User: I have a target and a 70-residue minibinder to start from, and I want to learn what makes the design better.
Target sequence: MTKANLNWVVLGPGAIGGLIAGALLEHGQSVSVLPRKNRTREINWQVTHKQFKADYSAPVITQLLAENTVFVIAVKAFDVIQALQRITTLRGFNKAMPIIISHNGMVELPEPLKELNLHPLVTTHGAVRSRNENADLCIEHRGAGRSWLEVDPAVRNQPTDFDPGLVLQQAFPPLTLEQDLSQRRWLKFVINCVINPLTAVHQCANGELLKGSWQAQVYSLVAEAVAVANSQNVSLTTEECYKEVLLVAKETALNHSSMLQDIQQQRRTEIQQLTGYLINAGKTAGVATPTHQQLLNEFQQRYSG
Starting binder sequence: MSEKAKEALRFFLFFAKAYYDASREYRANRDSMSPEERERVENELESLRRLALKYGDKFFRLLDEEEARR

Backbone model:
């Protein structure tokens, strides 16, 4: 067996995880899945985009990892730590194995997990997860987007053809490889901290935030989040981020945010990994976030936490 | 005129229009609002007015600075 092929293990076969797994399979890659509950020997899912349909199948990993394993973690932010802990217990796990991780919000990792070979992935692809009449997983790719993957130059320039970043770039385009995604991660975090809790509290589509009556609140939320972000050694401006929030709201005007969708489906939300994280980072840095605190209070009043 | 001054002008006009439109809507609907709802809208209007003034002041300050550099 040659070492040309990577062995991909996808955790969190939700909307983004299913898109990536399907893309890797279309690119001839070996893909296994690690579901939250091990109930079957394989997972089937369908991806639709406009008029196109594709059916995929991948085996559930059985605890023995192949030598050239690469992980893709695409779970909710509140499950990230547990997912990372879970893969470290798999037989054959090697802390040098690349772990591509995609989630909304921010997660503070305990020190042992910080030593893992983590590669953040930021994506703007829009996708919705559902179940069909046979309880099969269905993923609707609602909006083609783009992705960015953080790479280590040493890993990127390995003398073999085993560069998971280059493979993913070919399988899941457009994808840009970057050495530092901090600026981009914080920009996405700022946007989500404004759009997601506002739309969830007010049970509205993203475009509602474009109305003039919202603009002072939106501006204040942006300004506070930018101040926190800049305390974390990134360089954002309120004006640029405010324009980006409005642009996203406009481009997705008819969409419900992922947080509103979670509320509508009676699922746990990422409010603590968005607004909660922002408020705590602000407290640590001495940056006041009173508008975010008020928004969190309204969210908790409406949804009991 | 600098790009910063142009941006400040765009923000000034944006918030000024938001204030104008919200003020007209408030005047049209005020009599059917509860006291709590009136206070909320009046606070929002004041916030929009302050934002418009902030960017208007920024715009004119930047213009004065550009003129002084000639």
């Amino acid at each position: 067996m040659t070492k040309a092929n990577l062995n991909w293990v996808v955790l969190g076969p939700g909307a983004i995880g299913g898109l990536i797994a399907g893309a890797l399979l279309e690119h001839g890659q070996s893909v296994s899945v690690l579901p939250r509950k091990n109930r079957t020997r394989e997972i089937n899912w369908q991806v639709t985009h406009k008029q196109f349909k594709a059916d995929y199948s991948a085996p559930v990993i059985t605890q023995l990892l192949a030598e050239n394993t690469v992980f893709v973690i695409a779970v909710k932010a509140f499950d990230v730590i547990q997912a990372l802990q879970r893969i470290t217990t798999l037989r054959g796990f090697n802390k040098a194995m690349p772990i591509i991780i995609s989630h909304n919000g921010m997660v503070e990792l305990p020190e042992p997990l910080k030593e893992l070979n983590l590669h953040p992935l930021v994506t703007t692809h829009g996708a919705v997860r559902s179940r069909n009449e046979n309880a099969d997983l269905c993923i609707e790719h609602r909006g083609a987007g783009r992705s960015w993957l953080e790479v280590d130059p040493a890993v990127r320039n390995q003398p073999t053809d085993f560069d998971p970043g280059l493979v993913l770039q070919q399988a899941f385009p457009p994808l840009t490889l970057e050495q530092d995604l901090s600026q981009r991660r914080w920009l996405k975090f700022v946007i989500n901290c404004v759009i997601n809790p506002l739309t969830a509290v007010h049970q509205c589509a993203n475009g509602e935030l474009l109305k003039g009556s919202w603009q002072a609140q939106v501006y204040s939320l942006v300004a506070e989040a930018v101040a926190v972000a800049n305390s974390q050694n990134v360089s954002l401006t309120t004006e640029e981020c405010y324009k980006e929030v409005l642009l996203v709201a406009k481009e997705t005007a008819l969409n419900h945010s992922s947080m509103l969708q979670d509320i509508q489906q009676q699922r746990r939300t990422e409010i603590q990994q968005l607004t909660g994280y922002l408020i705590n980072a602000g407290k640590t840095a001495g940056v006041a976030t009173p508008t975010h605190q008020q928004l969190l209070n309204e969210f908790q009043q409406r949804y009991s936490g | 005129m600098s790009e910063k001054a142009k941006e400040a002008l765009r923000f000034f006009l944006f918030f000024a229009k938001a204030y104008y439109d919200a003020s007209r809507e408030y005047r049209a609907n005020r009599d059917s609002m509860s006291p709590e709802e009136r206070e909320r809208v009046e606070n929002e209007l004041e916030s929009l007015r302050r934002l418009a003034l902030k960017y208007g002041d920024k715009f004119f300050r930047l213009l004065d600075e550009e003129e002084a550099r000639r």
What is the target, and where does the binder sit?

Expert: The target is 2-dehydropantoate 2-reductase from Idiomarina, possibly one domain of it, an enzyme that makes pantoate on the route to vitamin B5. Everything here, structures and outcomes alike, is a structure prediction model's opinion of the interface, not a laboratory measurement.

The site is a helical surface on the target: G212, S213, Q215, A216 and Y219 along one stretch, and E239, Y242, K243 and L246 along another. It mixes small residues, two tyrosines and a pair of opposite charges. Two binder helices cover it. In helix 1, E7 forms a salt bridge with target K243, F11 packs against E239, Y242 and K243, F14 against Q215, Y242 and L246, and F15 against Y219 and Y242. In helix 2, E44 touches S213, L48 covers Q215 and A216, and L51 meets Y219. K54 hydrogen-bonds to Y219, Y55 hydrogen-bonds to and packs on Y219 and E239, and K58 forms a salt bridge with E239. This starting design is the first reference.

User: Take K54 in helix 2, which hydrogen-bonds to target Y219. What does the K54M mutant do?

Expert: K54M is expected to reduce affinity, so the starting design stays the reference. The binder's lysine gives up its hydrogen bond to target Y219, and the methionine packs against that tyrosine instead. A likely reason is that methionine's side chain is nonpolar and can't replace the polar contact.

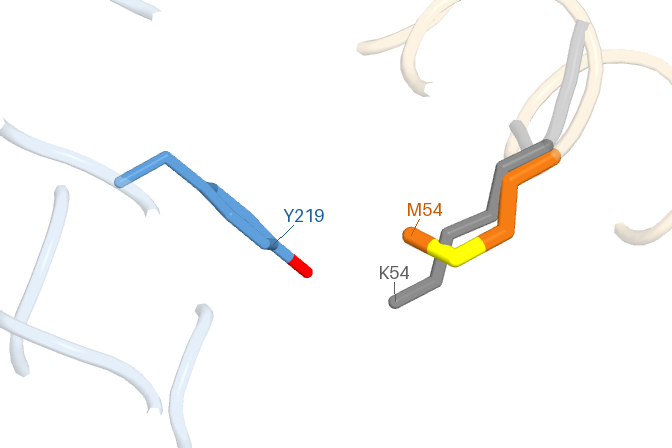
K54M in close-up beside target Y219, with the old side chain in gray, the new one in orange and the target in blue. Here and below, any dashes link polar atoms that lie close in one sampled model; the text follows the consensus of the predictions, so the two can differ.

User: Now helix 1, where three phenylalanines face the target. What if F11M, F14L and F15Y are made together?

Expert: Predicted binding is much reduced, and the reference doesn't change. In the reference, F11 lies against target E239, Y242 and K243, F14 against Q215, Y242 and L246, and F15 against Y219 and Y242. With all three substitutions, the model no longer places the binder with confidence, so there are no new contacts to read. Two of the changes remove aromatic rings and the third adds a hydroxyl, which may weaken a largely aromatic patch. The mutant can't say which substitution matters most.

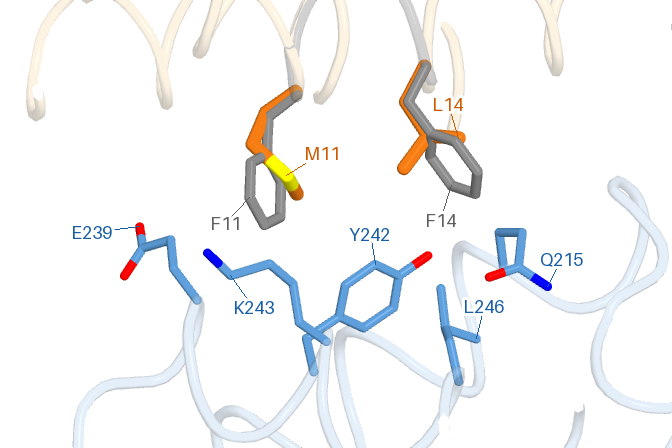
F11M and F14L, with the mutant laid onto the earlier design's pose, near target Q215, E239, Y242, K243 and L246.

User: Back to helix 2. Y55 both hydrogen-bonds to and packs on target Y219 and E239. How does Y55M fare?

Expert: Badly: this single substitution is expected to reduce affinity by a large margin, and the reference is kept. Y55 serves two target residues at once, through its ring and its hydroxyl. Methionine can fill space but has neither feature, which probably explains the loss. The model gives no trustworthy placement for the mutant, so its own contacts are unknown.

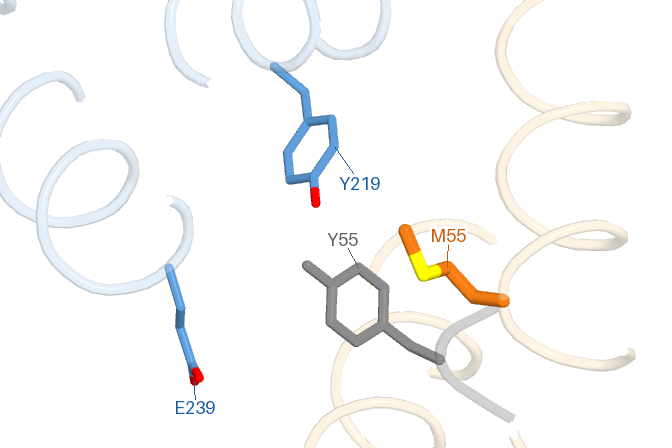
Y55M in close-up, with target Y219 and E239.

User: What about the middle phenylalanine of helix 1 on its own, as F14H?

Expert: F14H is expected to enhance affinity, and it becomes the new reference. The phenylalanine packs on target Q215, Y242 and L246. The histidine keeps its packing on Y242 and adds a hydrogen bond to the same tyrosine, while contact with L246 is given up. Nearby, binder A18 now packs on target G212 and Q215. Histidine is aromatic and polar together, which plausibly suits a tyrosine that offers both a ring and a hydroxyl.

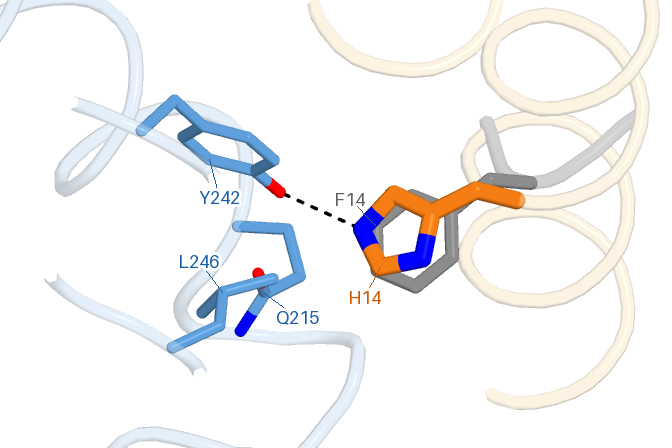
F14H in close-up, with target Q215, Y242 and L246.

User: With H14 in place, suppose position 54 is tried again, this time as K54I.

Expert: Predicted binding is strongly reduced, so the H14 design remains the reference. K54 still hydrogen-bonds to target Y219 there, and isoleucine can't form that bond through its side chain. The loss is bigger than with K54M, and the binder no longer has a confident placement. The missing polar group is a reasonable explanation for the direction of the change, but the contacts don't show why isoleucine does so much worse than methionine.

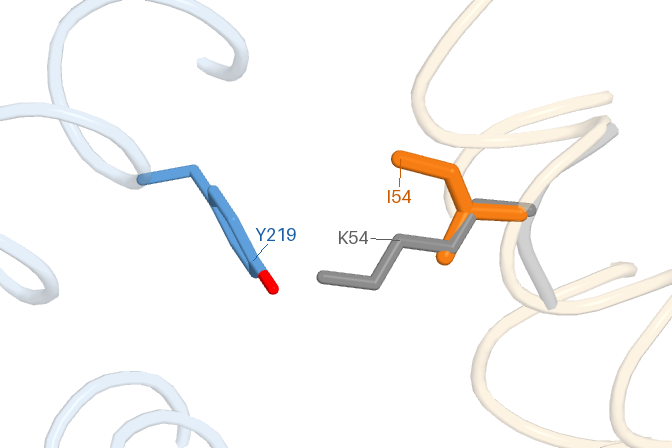
K54I, with the mutant laid onto the earlier design's pose, beside target Y219.

User: Next, a mutant with F15L, A18T and Y55R. These touch both helices. What happens?

Expert: The combination is expected to reduce affinity greatly, and none of it is carried forward. In the reference, F15 packs on target Q215, Y219 and Y242, A18 on G212 and Q215, and Y55 bonds to and packs on Y219 and E239. The mutant has no reliable pose. Two aromatic side chains disappear at once, a probable weakness against the target's tyrosines. Arginine does bring a positive charge near E239, but that evidently doesn't rescue the set. The share owed to each substitution, A18T included, stays unresolved.

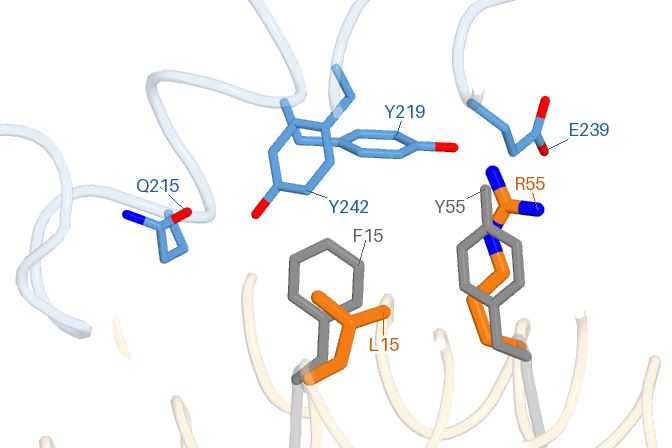
F15L and Y55R, with the mutant laid onto the earlier design's pose, near target Q215, Y219, E239 and Y242.

User: And H14R, E44L and L48W together?

Expert: Again predicted binding falls a long way, and the reference stands. H14 hydrogen-bonds to and packs on target Y242, L48 packs on Q215 and A216, and E44 makes only marginal contact with S213, A216 and Q217. The mutant's placement is too uncertain to show what replaces these. One possible cause is size, since arginine and tryptophan are both larger than the residues they replace in a close-packed interface. The three can't be separated here.

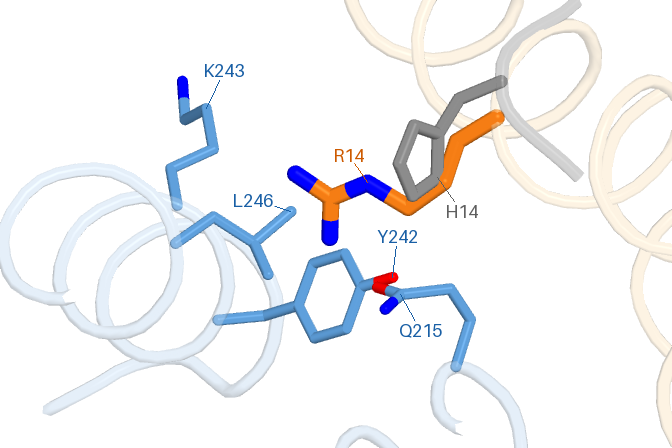
H14R, with the mutant laid onto the earlier design's pose, near target Q215, Y242, K243 and L246.

User: Would a larger aromatic help at position 15? Consider F15W alone.

Expert: F15W is expected to reduce affinity sharply, and F15 stays in the reference. The phenylalanine packs on target Q215, Y219 and Y242. In the mutant, the model puts the binder in a different pose, where W15 rests on target P59 and V60 instead. Tryptophan is aromatic too, so its extra bulk is the likelier problem: the original site may have no room for it.

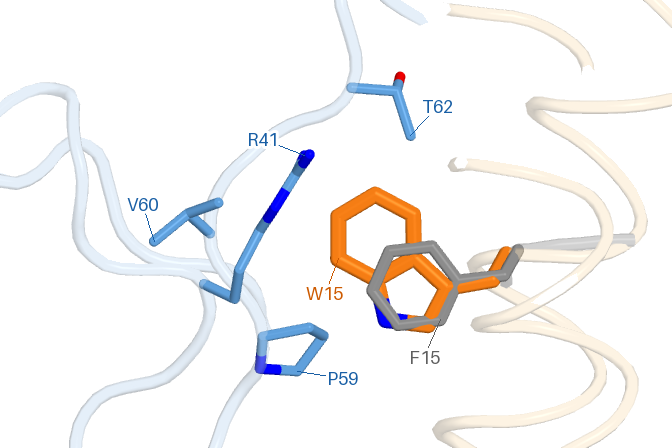
F15W, with the old binder laid onto the new pose, near target R41, P59, V60 and T62.

User: E44 in helix 2 has only that marginal contact. What does E44N give?

Expert: Predicted binding is improved, and the mutant with H14 and N44 is now the reference. The glutamate just grazes target S213, A216 and Q217, whereas the asparagine's side chain hydrogen-bonds to the backbone of S213. Asparagine is shorter and uncharged, and its amide seems a better match for a polar backbone than a loosely engaged carboxylate.

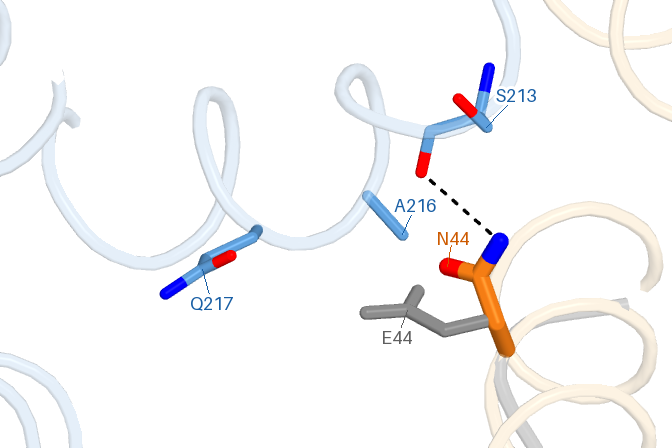
E44N in close-up, with target S213, A216 and Q217.

User: Position 54 once more, now with an aromatic ring: K54F.

Expert: This one is expected to reduce affinity, though not as severely as K54I, and K54 is retained. The lysine's hydrogen bond to target Y219 is lost, and the phenylalanine finds no lasting contact with the target. A ring might have been hoped to stack on the tyrosine, but none of that appears. As with methionine and isoleucine, the side chain lacks a polar group for this spot.

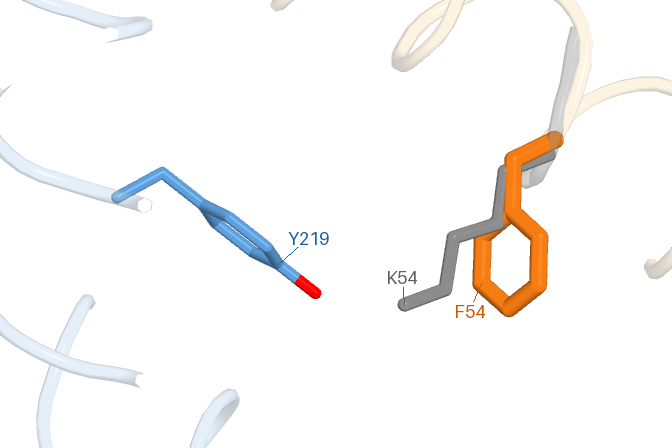
K54F in close-up, beside target Y219.

User: Then three small changes at once: A18S in helix 1, with V41A and S47A in helix 2.

Expert: Together they are expected to enhance affinity, and all three join the reference. A18 packs on target G212, and S18 packs on both G212 and Q215. Binder A22, itself unchanged, now packs on S213. Position 41 has no steady target contact before or after, and position 47 only brushes A216 either way. Serine is small and polar, so it may fit beside glycine and glutamine, but the gain belongs to the set and can't be assigned to A18S alone.

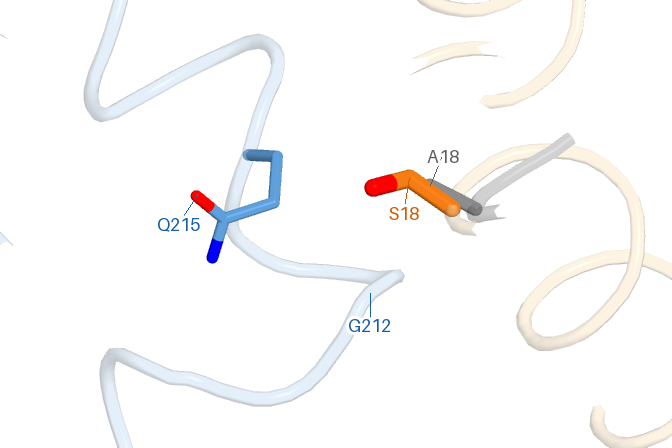
A18S in close-up, with target G212 and Q215.

User: What about Y20L, also in helix 1?

Expert: Predicted binding is essentially unchanged, so the reference keeps Y20. Neither the tyrosine nor the leucine has a steady contact with the target, which fits the flat result: a side chain away from the interface has little direct influence on it.

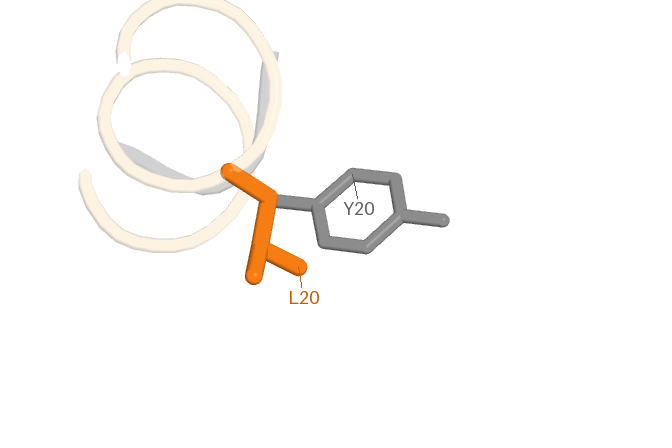
Y20L in close-up, with no target residue close enough to be drawn.

User: A22 has just come into contact with target S213. How about a long, charged side chain there, A22K?

Expert: A22K is expected to reduce affinity heavily, and A22 stays. The alanine packs on target S213, and the lysine mutant has no dependable pose. Size offers a simple explanation: a long side chain probably can't fit where a methyl group sits against the target.

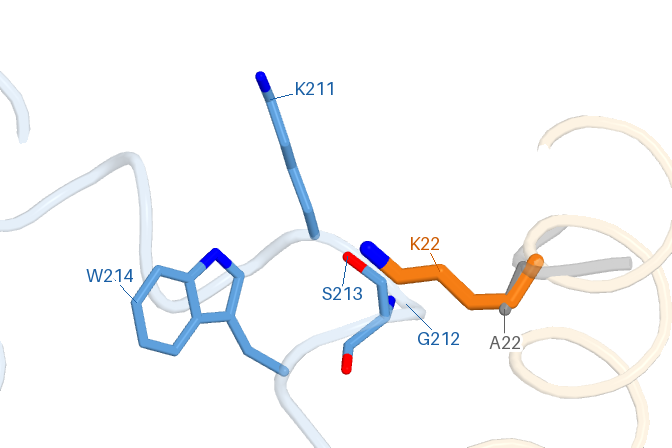
A22K, with the mutant laid onto the earlier design's pose, near target K211, G212, S213 and W214.

User: And E25D, N44S and L48F combined?

Expert: Predicted binding is far lower than the reference's, and the three substitutions are dropped. E25 makes slight contact with target S213, N44 hydrogen-bonds to that residue's backbone, and L48 packs on Q215 and A216. None of these can be traced in the mutant, whose placement is uncertain. Phenylalanine's larger, flatter side chain may not suit the space leucine fills, but the blame can't be divided among the three.

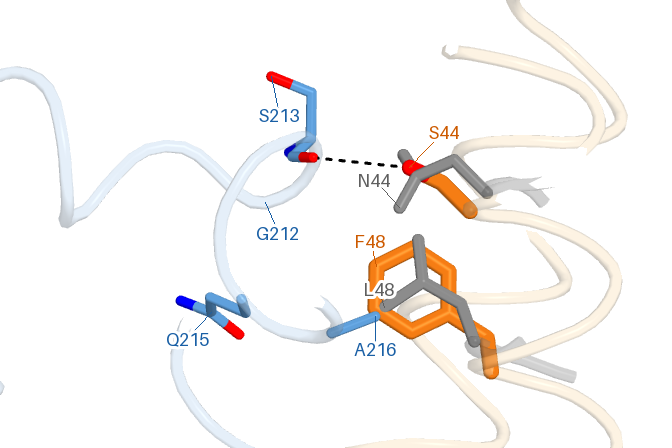
N44S and L48F in close-up, with target G212, S213, Q215 and A216.

User: So which design comes out on top, and what does this target want from a binder?

Expert: The best is the reference carrying F14H, E44N, A18S, V41A and S47A, and its predicted binding is far better than the starting design's.
Best binder sequence: MSEKAKEALRFFLHFAKSYYDASREYRANRDSMSPEERERAENNLEALRRLALKYGDKFFRLLDEEEARR

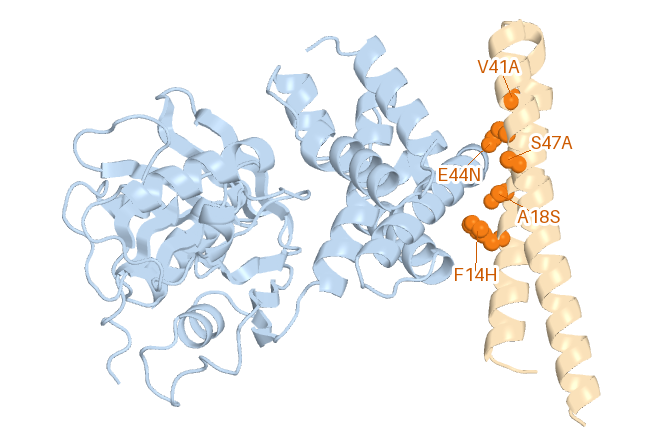
The whole complex, with the target in pale blue, the binder in pale orange and the side chains that differ from the start as orange spheres.

User: Which positions carry it, and what should I avoid?

Expert: The predictions favor a polar, aromatic center. Y55 is best left as tyrosine, since methionine alone costs a great deal. F15 should stay phenylalanine, since tryptophan shifts the whole pose. Histidine at 14 improves on phenylalanine by bonding to target Y242 while still packing on it. F11 packs on the same tyrosine, though it was changed only in company, so its own weight is uncertain.

At position 54, keep a lysine that can hydrogen-bond to target Y219: methionine, phenylalanine and isoleucine all lose out. Around target G212 and S213, the predictions favor small side chains on helix 1. Alanine at 22 clearly beats lysine, while serine at 18 is supported only as part of a set. Asparagine at 44 is preferred to glutamate for its bond to the S213 backbone. Leucine at 48 looks suited to Q215 and A216, but its larger replacements were tried only alongside other changes.

At the edges, E7 pairs with target K243 and K58 with target E239. Neither was varied, so keeping these matched charges is sensible rather than tested. Avoid bulk where the helices sit close, and nonpolar replacements where a hydrogen bond already exists. Position 20, away from the target, tolerates change. Whether any of these designs really binds remains unknown.